Minibinder variants against a SnoaL-like domain-containing protein

The target was a SnoaL-like domain-containing protein from Bacillales.

Target sequence: MHYEQALERYIKATNTHCFSEVEKVLHSEAVFWFTNRSCVTRKDIQTFFESAWEQIKEEVYGATEVKWMMTTEQAALCTYTYTYQGYQDGTFVSGKGRATNAFVLEKGEWKLIHEHLSAMPQVAGDKK

Starting binder sequence: SPLIDRLIATFDFFVTIGDADQMVEAVEGFAEREKGASQEFKRETARRLREFVAENAQFLTDDQIDRVLTILRRHLESN

Co-folded model of the target and the binder:
Amino acid sequence: MHYEQALERYIKATNTHCFSEVEKVLHSEAVFWFTNRSCVTRKDIQTFFESAWEQIKEEVYGATEVKWMMTTEQAALCTYTYTYQGYQDGTFVSGKGRATNAFVLEKGEWKLIHEHLSAMPQVAGDKK
Amino acid sequence: SPLIDRLIATFDFFVTIGDADQMVEAVEGFAEREKGASQEFKRETARRLREFVAENAQFLTDDQIDRVLTILRRHLESN
Repeated sequence: MHYEQALERYIKATNTHCFSEVEKVLHSEAVFWFTNRSCVTRKDIQTFFESAWEQIKEEVYGATEVKWMMTTEQAALCTYTYTYQGYQDGTFVSGKGRATNAFVLEKGEWKLIHEHLSAMPQVAGDKK
Repeated sequence: SPLIDRLIATFDFFVTIGDADQMVEAVEGFAEREKGASQEFKRETARRLREFVAENAQFLTDDQIDRVLTILRRHLESN
């Protein structure tokens, strides 16, 4: 299985809004870092995903500008602009930020072992 | 209150992912929807949100903090 499909499988899994599907593509030692919080246990990760799906109904998570930075036979790392959209209390919401995902090959399957999300940097003169 | 719990969870989610403008929008929407709530409910909302803002101030800009606090002040003053 080629590493590029790992990100596609992860995004498809998160868009099921079912943590058991996401768990299939997570490494057992996966750690998630968000802009201001770490999720270092499986329970932390599950709680975050389920909270996100509860807060943003019909959430669609996506990736644009994907760049594969480091790729070996057993490890791959990419950066991308993550996007989300959905409904918060009936109001359409959307946003984007930066993502780094690290995948490892485990028993013939690429598993996500680390995700780091951060806000888009604010640059002088940039428009929102 | 389940409504305030939900607001704090929404605040927490957007602060966690670094989209604090969406957090401010969520607080504003909540204040509008609950403008007819009792004064006791409004005071509890303000207390819990101020505590949460203080605990997460390092992740918010001064403008975002000021906007939330302004919304809360107006919420406490509304009927």

Every structure and binding outcome described here was predicted by computer rather than measured.

The first variant changed binder Thr16 to Lys, Arg33 to Lys and Phe59 to Asn. Thr16 had nestled among target residues 34 to 37 and Phe48, Arg33 had paired with target Asp89, and Phe59 had rested against target Asn36. Predicted affinity decreased sharply, and the binder could not be placed reliably. A long, charged lysine may have fitted poorly at position 16, though the other edits could have contributed.

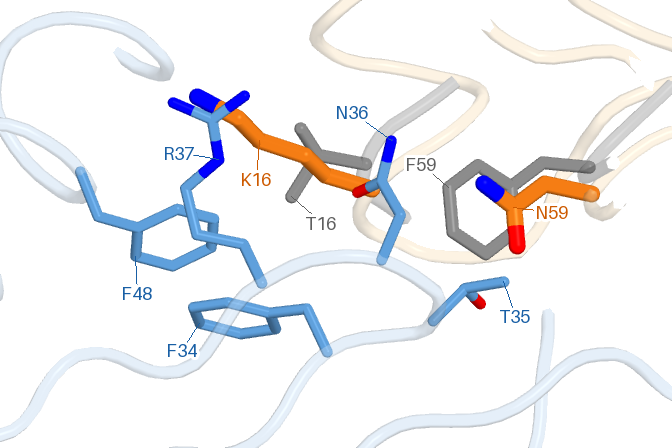
Thr16 to Lys and Phe59 to Asn near target Phe34, Asn36 and Phe48, with old side chains gray, new ones orange and target residues blue. Throughout, dashed lines are the polar contacts of just the one model drawn; the text follows the consensus of the predictions, so the two can differ.

Again from the start, Asp12 went to Tyr and Gln22 to Met. Asp12 had formed a salt bridge with target Arg37, while Gln22 had touched target Val93 and hydrogen-bonded to the Ser94 backbone. This variant was expected to be a weaker binder. Its position on the target was uncertain, so the loss of those polar links was only a plausible explanation.

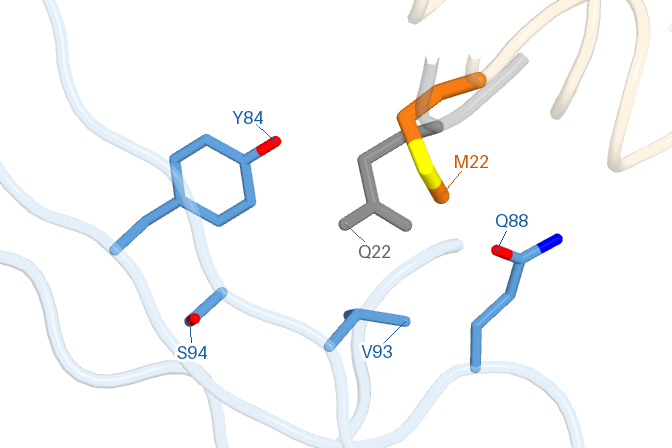
Gln22 to Met near target Val93 and Ser94.

Next came Val15 to Gln and Gly29 to Arg. Val15 had made a backbone hydrogen bond with target Asn36, and Gly29 had lacked a lasting partner. Predicted affinity increased greatly, making this variant the incumbent, the basis for further edits. Gln15 hydrogen-bonded to Asn36, while Arg29 reached from the second helix to bond with target Gln88 and lie against Thr91. That added reach probably helped, although neither edit was tried alone.

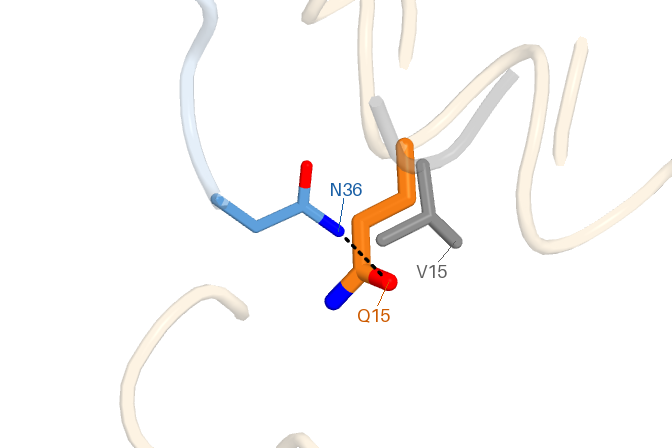
Val15 to Gln beside target Asn36.

Gln15 to Thr then replaced that partner of target Asn36, alongside Asp63 to Gly, at a fourth-helix residue that had grazed target Gln122 and Lys127. The result was expected to be a stronger binder and became the incumbent. Thr15 made a backbone hydrogen bond with target Thr35, and Gly63 had no regular contact. Binder Thr16 and Asp62 settled against target Phe48 and Lys128, respectively. Perhaps the shorter side chain at 15 seated the first helix better.

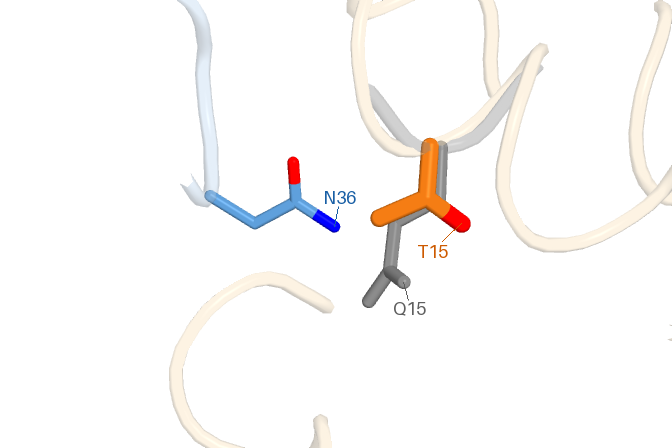
Gln15 to Thr beside target Asn36.

The following variant combined Arg29 to Lys with Asp62 to Leu. Arg29 had engaged target Gln88 and Thr91, and Asp62 had touched target Lys128. There was a large decrease in predicted affinity. Lys29 still met Thr91 but missed the Gln88 hydrogen bond, and Leu62 lost touch with the target. Arginine's broad hydrogen-bonding tip, the negative charge near Lys128, or both may have mattered.

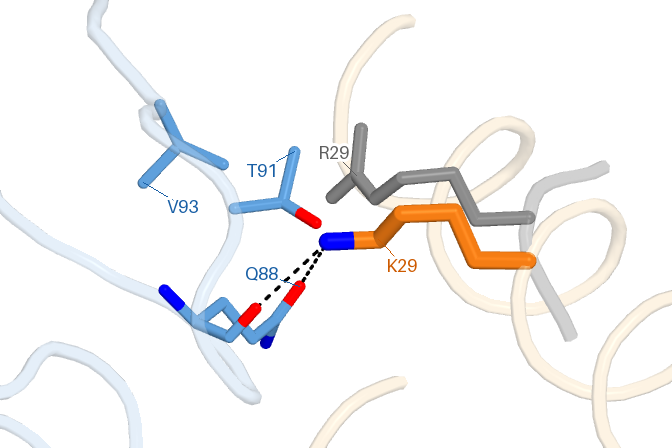
Arg29 to Lys near target Gln88 and Thr91.

Asp12 to Tyr was then paired with Gly63 to Asn. In the incumbent, Asp12 had bonded to target Asn36 and Arg37, while Gly63 had no partner. Predicted affinity decreased steeply. Tyr12 leaned on Arg37 and hydrogen-bonded to it, but the salt bridge and Asn36 bond were gone, and backbone bonding to target Thr35 thinned. Asn63 found no stable contact, making the lost aspartate the likelier cause.

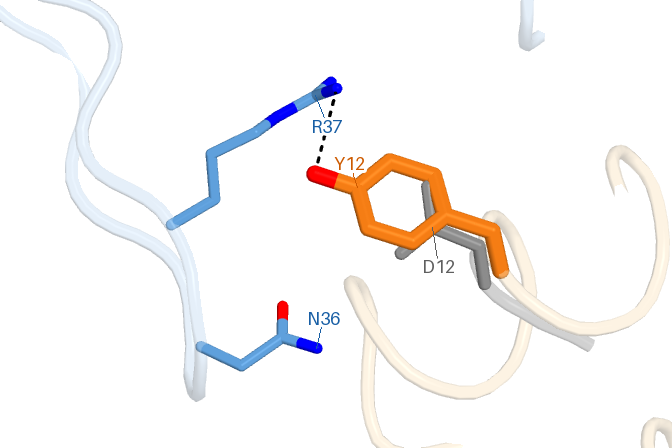
Asp12 to Tyr beside target Asn36 and Arg37.

Another variant took Arg6 to Lys and Phe59 to Tyr. Arg6, in the first helix, had formed salt bridges with target Glu54 and Asp89, and Phe59, in the third, had covered target Thr35 and Asn36. A weaker binder was expected. Tyr59 kept both neighbors, but Lys6 held only Asp89, suggesting that lysine spanned the two acids less readily.

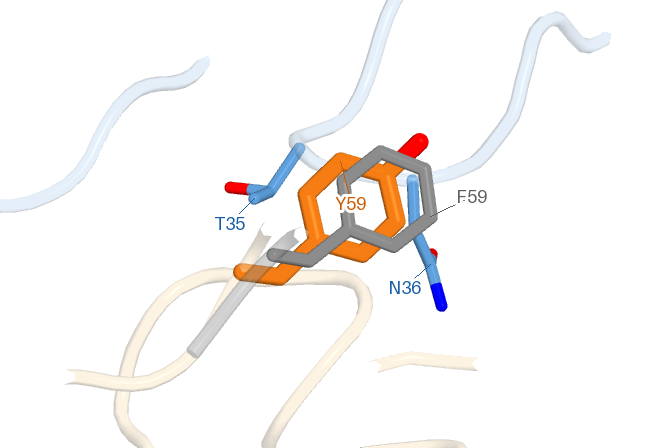
Phe59 to Tyr beside target Thr35 and Asn36.

Phe13 to Tyr, Gln22 to Met and Phe59 to Leu came together. Phe13 had sat against target Phe48, Ala52, Gln55 and Ile56, Gln22 against Val93 and Ser94, and Phe59 against Thr35 and Asn36. This was expected to be a much weaker binder. The new residues gave up target Ile56, Ser94 and Thr35, respectively. Methionine's side chain cannot donate a hydrogen bond as glutamine's can, and several such losses may have added up.

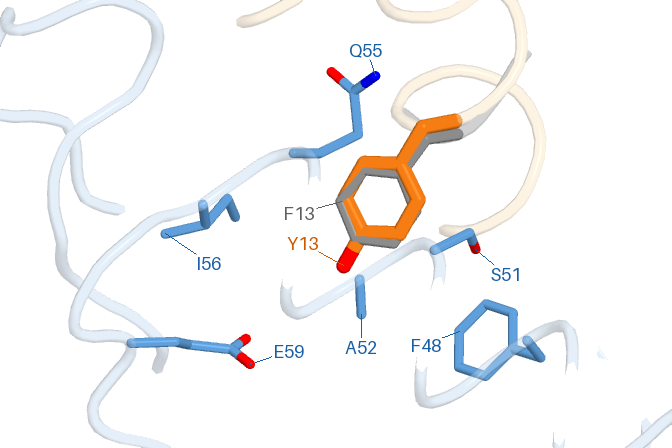
Phe13 to Tyr among target Phe48, Ala52, Gln55 and Ile56.

Arg33 to Glu and Phe59 to Glu altered the binder's partners for target Asp89 and the target's Thr35–Asn36 loop. Predicted affinity decreased greatly. Glu33 made no lasting contact, plausibly because Asp89 repelled it, and Glu59 touched only Asn36.

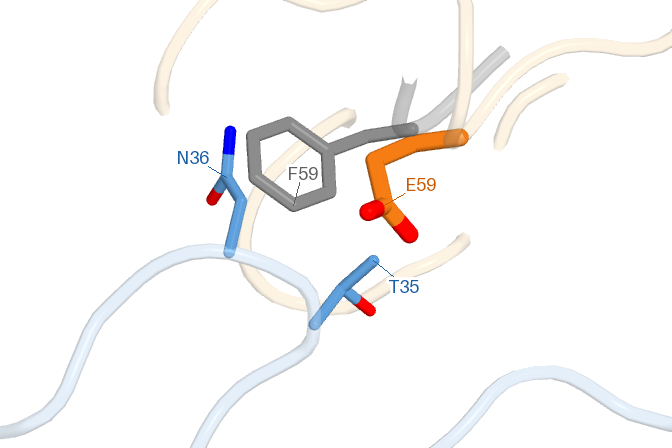
Phe59 to Glu beside target Thr35 and Asn36.

Then came Arg6 to His and Phe59 to Leu, replacing the bridge to target Glu54 and Asp89 and the ring over that same loop. The prediction was for a far weaker binder. Leu59 retained both loop contacts, whereas His6 touched and hydrogen-bonded to Asp89 without any salt bridge. Shorter and mostly neutral, histidine probably suited this acidic patch poorly.

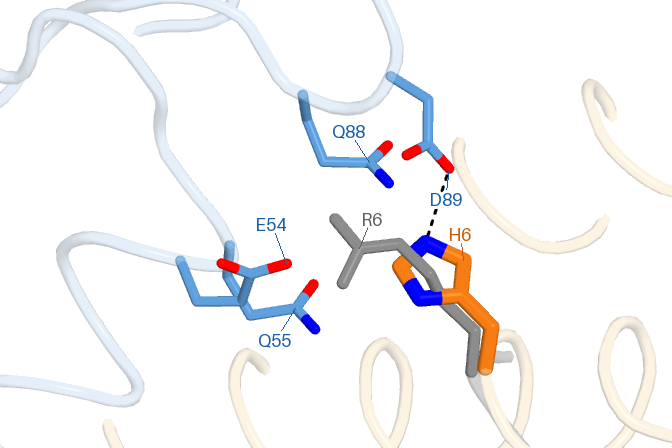
Arg6 to His near target Glu54 and Asp89.

The same positions, with the same original partners, were changed by Arg6 to Asn and Phe59 to Ser. Predicted affinity decreased markedly. Asn6 only brushed target Gln55 and Asp89, and Ser59 kept just target Asn36. These small, neutral residues seemed to lack the charge and surface of those they replaced.

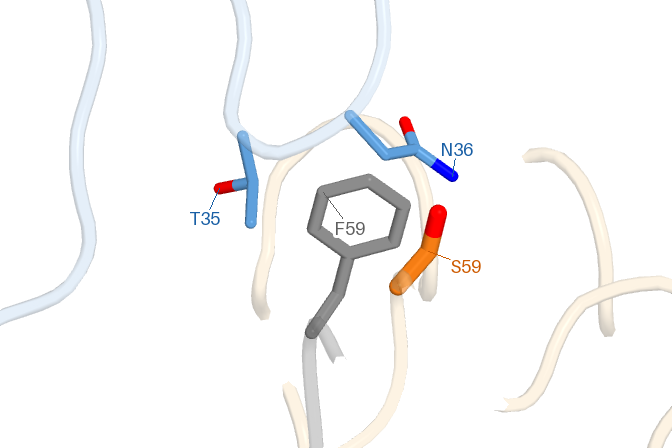
Phe59 to Ser beside target Thr35 and Asn36.

Asp12 to Asn and Phe59 to Asn followed. Asp12 had held target Asn36 and Arg37, with Phe59 lying on Thr35 and Asn36. Predicted affinity decreased. Asn59 preserved both contacts and Asn12 still bonded to Asn36, but target Arg37 lost its salt bridge and its hydrogen bond with binder Thr16. This again suggested a role for negative charge at 12.

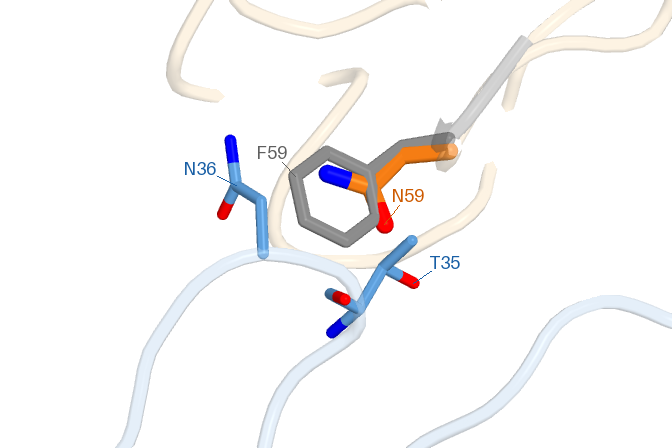
Phe59 to Asn beside target Thr35 and Asn36.

The next pair was Phe14 to Asn and Asp19 to Pro. Phe14 had pressed against target Tyr84 and Gln88, and Asp19, in the loop after the first helix, had touched and hydrogen-bonded to Tyr84. A much weaker binder was expected, and no dependable arrangement of the complex emerged. Removing an aromatic surface or constraining the loop with proline could each have been responsible.

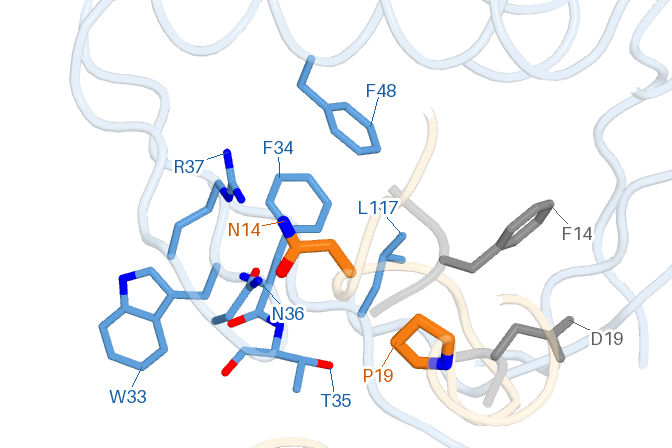
Phe14 to Asn and Asp19 to Pro, overlaid on the incumbent's pose, with target Phe34, Phe48 and Leu117.

Thr10 to Ser was combined with Arg33 to Lys and Phe59 to Tyr. On the target, Thr10 had hydrogen-bonded to Gln55, Arg33 had paired with Asp89, and Phe59 had covered Thr35 and Asn36. These edits decreased predicted affinity. Ser10 bonded to target Gln88 instead, Lys33 scarcely reached Asp89, and Tyr59 kept only Asn36. Similar chemistry apparently did not ensure similar geometry.

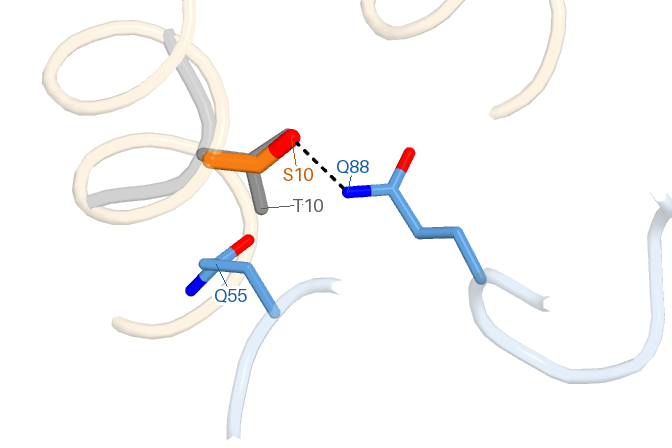
Thr10 to Ser near target Gln55 and Gln88.

Within the first helix, Phe13 went to His, Thr15 to Val and Thr16 to Ala. Phe13 had contacted target Phe48, Ala52, Gln55 and Ile56. Both threonines had made backbone bonds with target Thr35, and Thr16 had also engaged Phe34, Asn36, Arg37 and Phe48. Predicted affinity increased, and this variant became the incumbent. His13 kept Phe48 and Ala52, Val15 added contact with Asn36, and Ala16 kept Phe34, with the Thr35 bonds intact. Binder Thr10 and Ile17 gained packing against target Gln88 and Tyr82, respectively. Given the losses at 13 and 16, contacts alone did not explain the gain; smaller residues may have let the helix settle better.

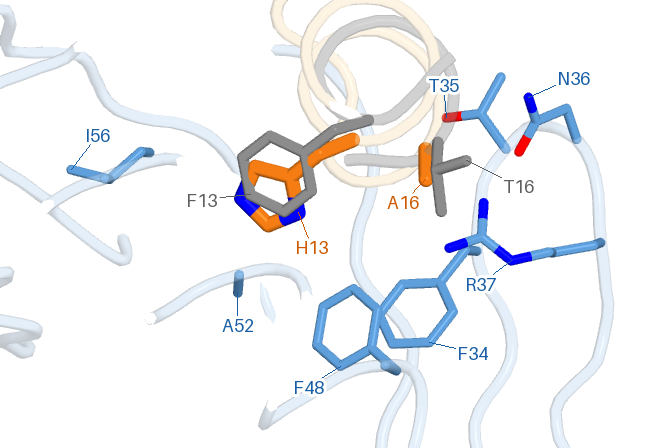
Thr16 to Ala and Phe13 to His near target Phe34, Thr35, Phe48 and Ala52.

On that incumbent, Asp19 went to Thr and Phe59 to Asn. Asp19 had leaned on and bonded to target Tyr84, and Phe59 had spanned target Thr35 and Asn36. The variant was expected to be a far weaker binder. Thr19 kept the hydrogen bond without the packing, Asn59 met only Asn36, and the backbone bond of binder Val15 moved from Thr35 to Asn36. The binder may have slipped along the target loop.

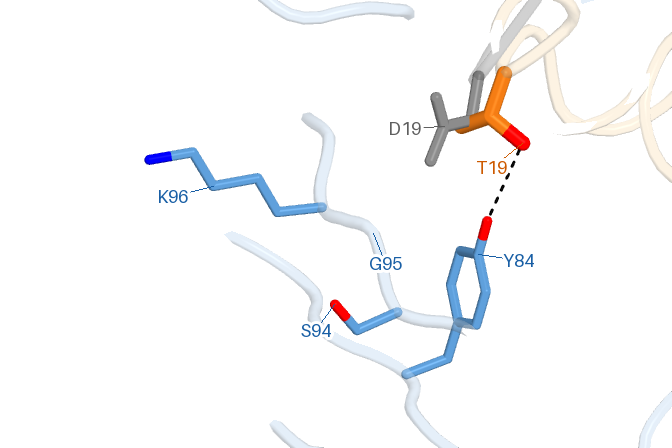
Asp19 to Thr near target Tyr84 and Ser94.

The best design overall was therefore the incumbent carrying His13, Ala16, Arg29 and Gly63, with position 15 back at valine. It was expected to be a much stronger binder than the start.

Its sequence was: SPLIDRLIATFDHFVAIGDADQMVEAVERFAEREKGASQEFKRETARRLREFVAENAQFLTDGQIDRVLTILRRHLESN

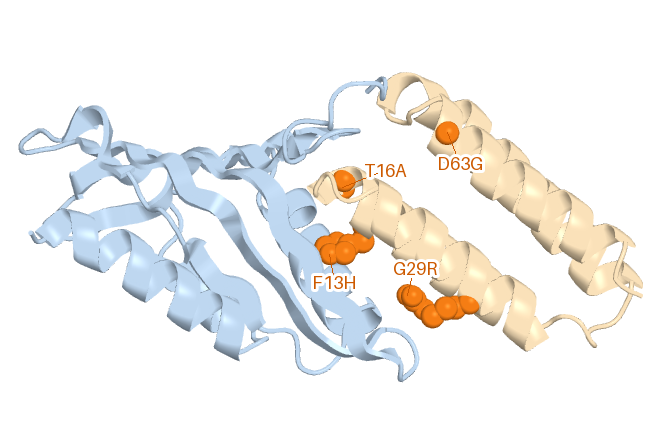
The final complex, with the target pale blue, the binder pale orange and side chains that differ from the start as orange spheres.

Taken together, the predictions favored a binder whose first helix carried the interface. Compact Val15 and Ala16 made backbone bonds with target Thr35, and acidic Asp12 paired with target Arg37. His13 laid a small ring against target Phe48, while hydrophobic Phe14 and Ile17 covered the patch around target Tyr84.

Around that core, they favored arginines at 29 and 33 for target Gln88 and Asp89, hydrogen-bonding Asp19 and Gln22 for target Tyr84 and Ser94, and Phe59 over the target's Thr35–Asn36 loop. Arg6 also seemed worth keeping, although it was not among the final design's contacts. The predictions disfavored lysine at 16, lysine in place of these arginines, loss of charge at 12, an acid facing target Asp89, and every variant that replaced Phe14, Asp19, Gln22 or Phe59. Because edits always came in groups, each preference for a single position remained an inference.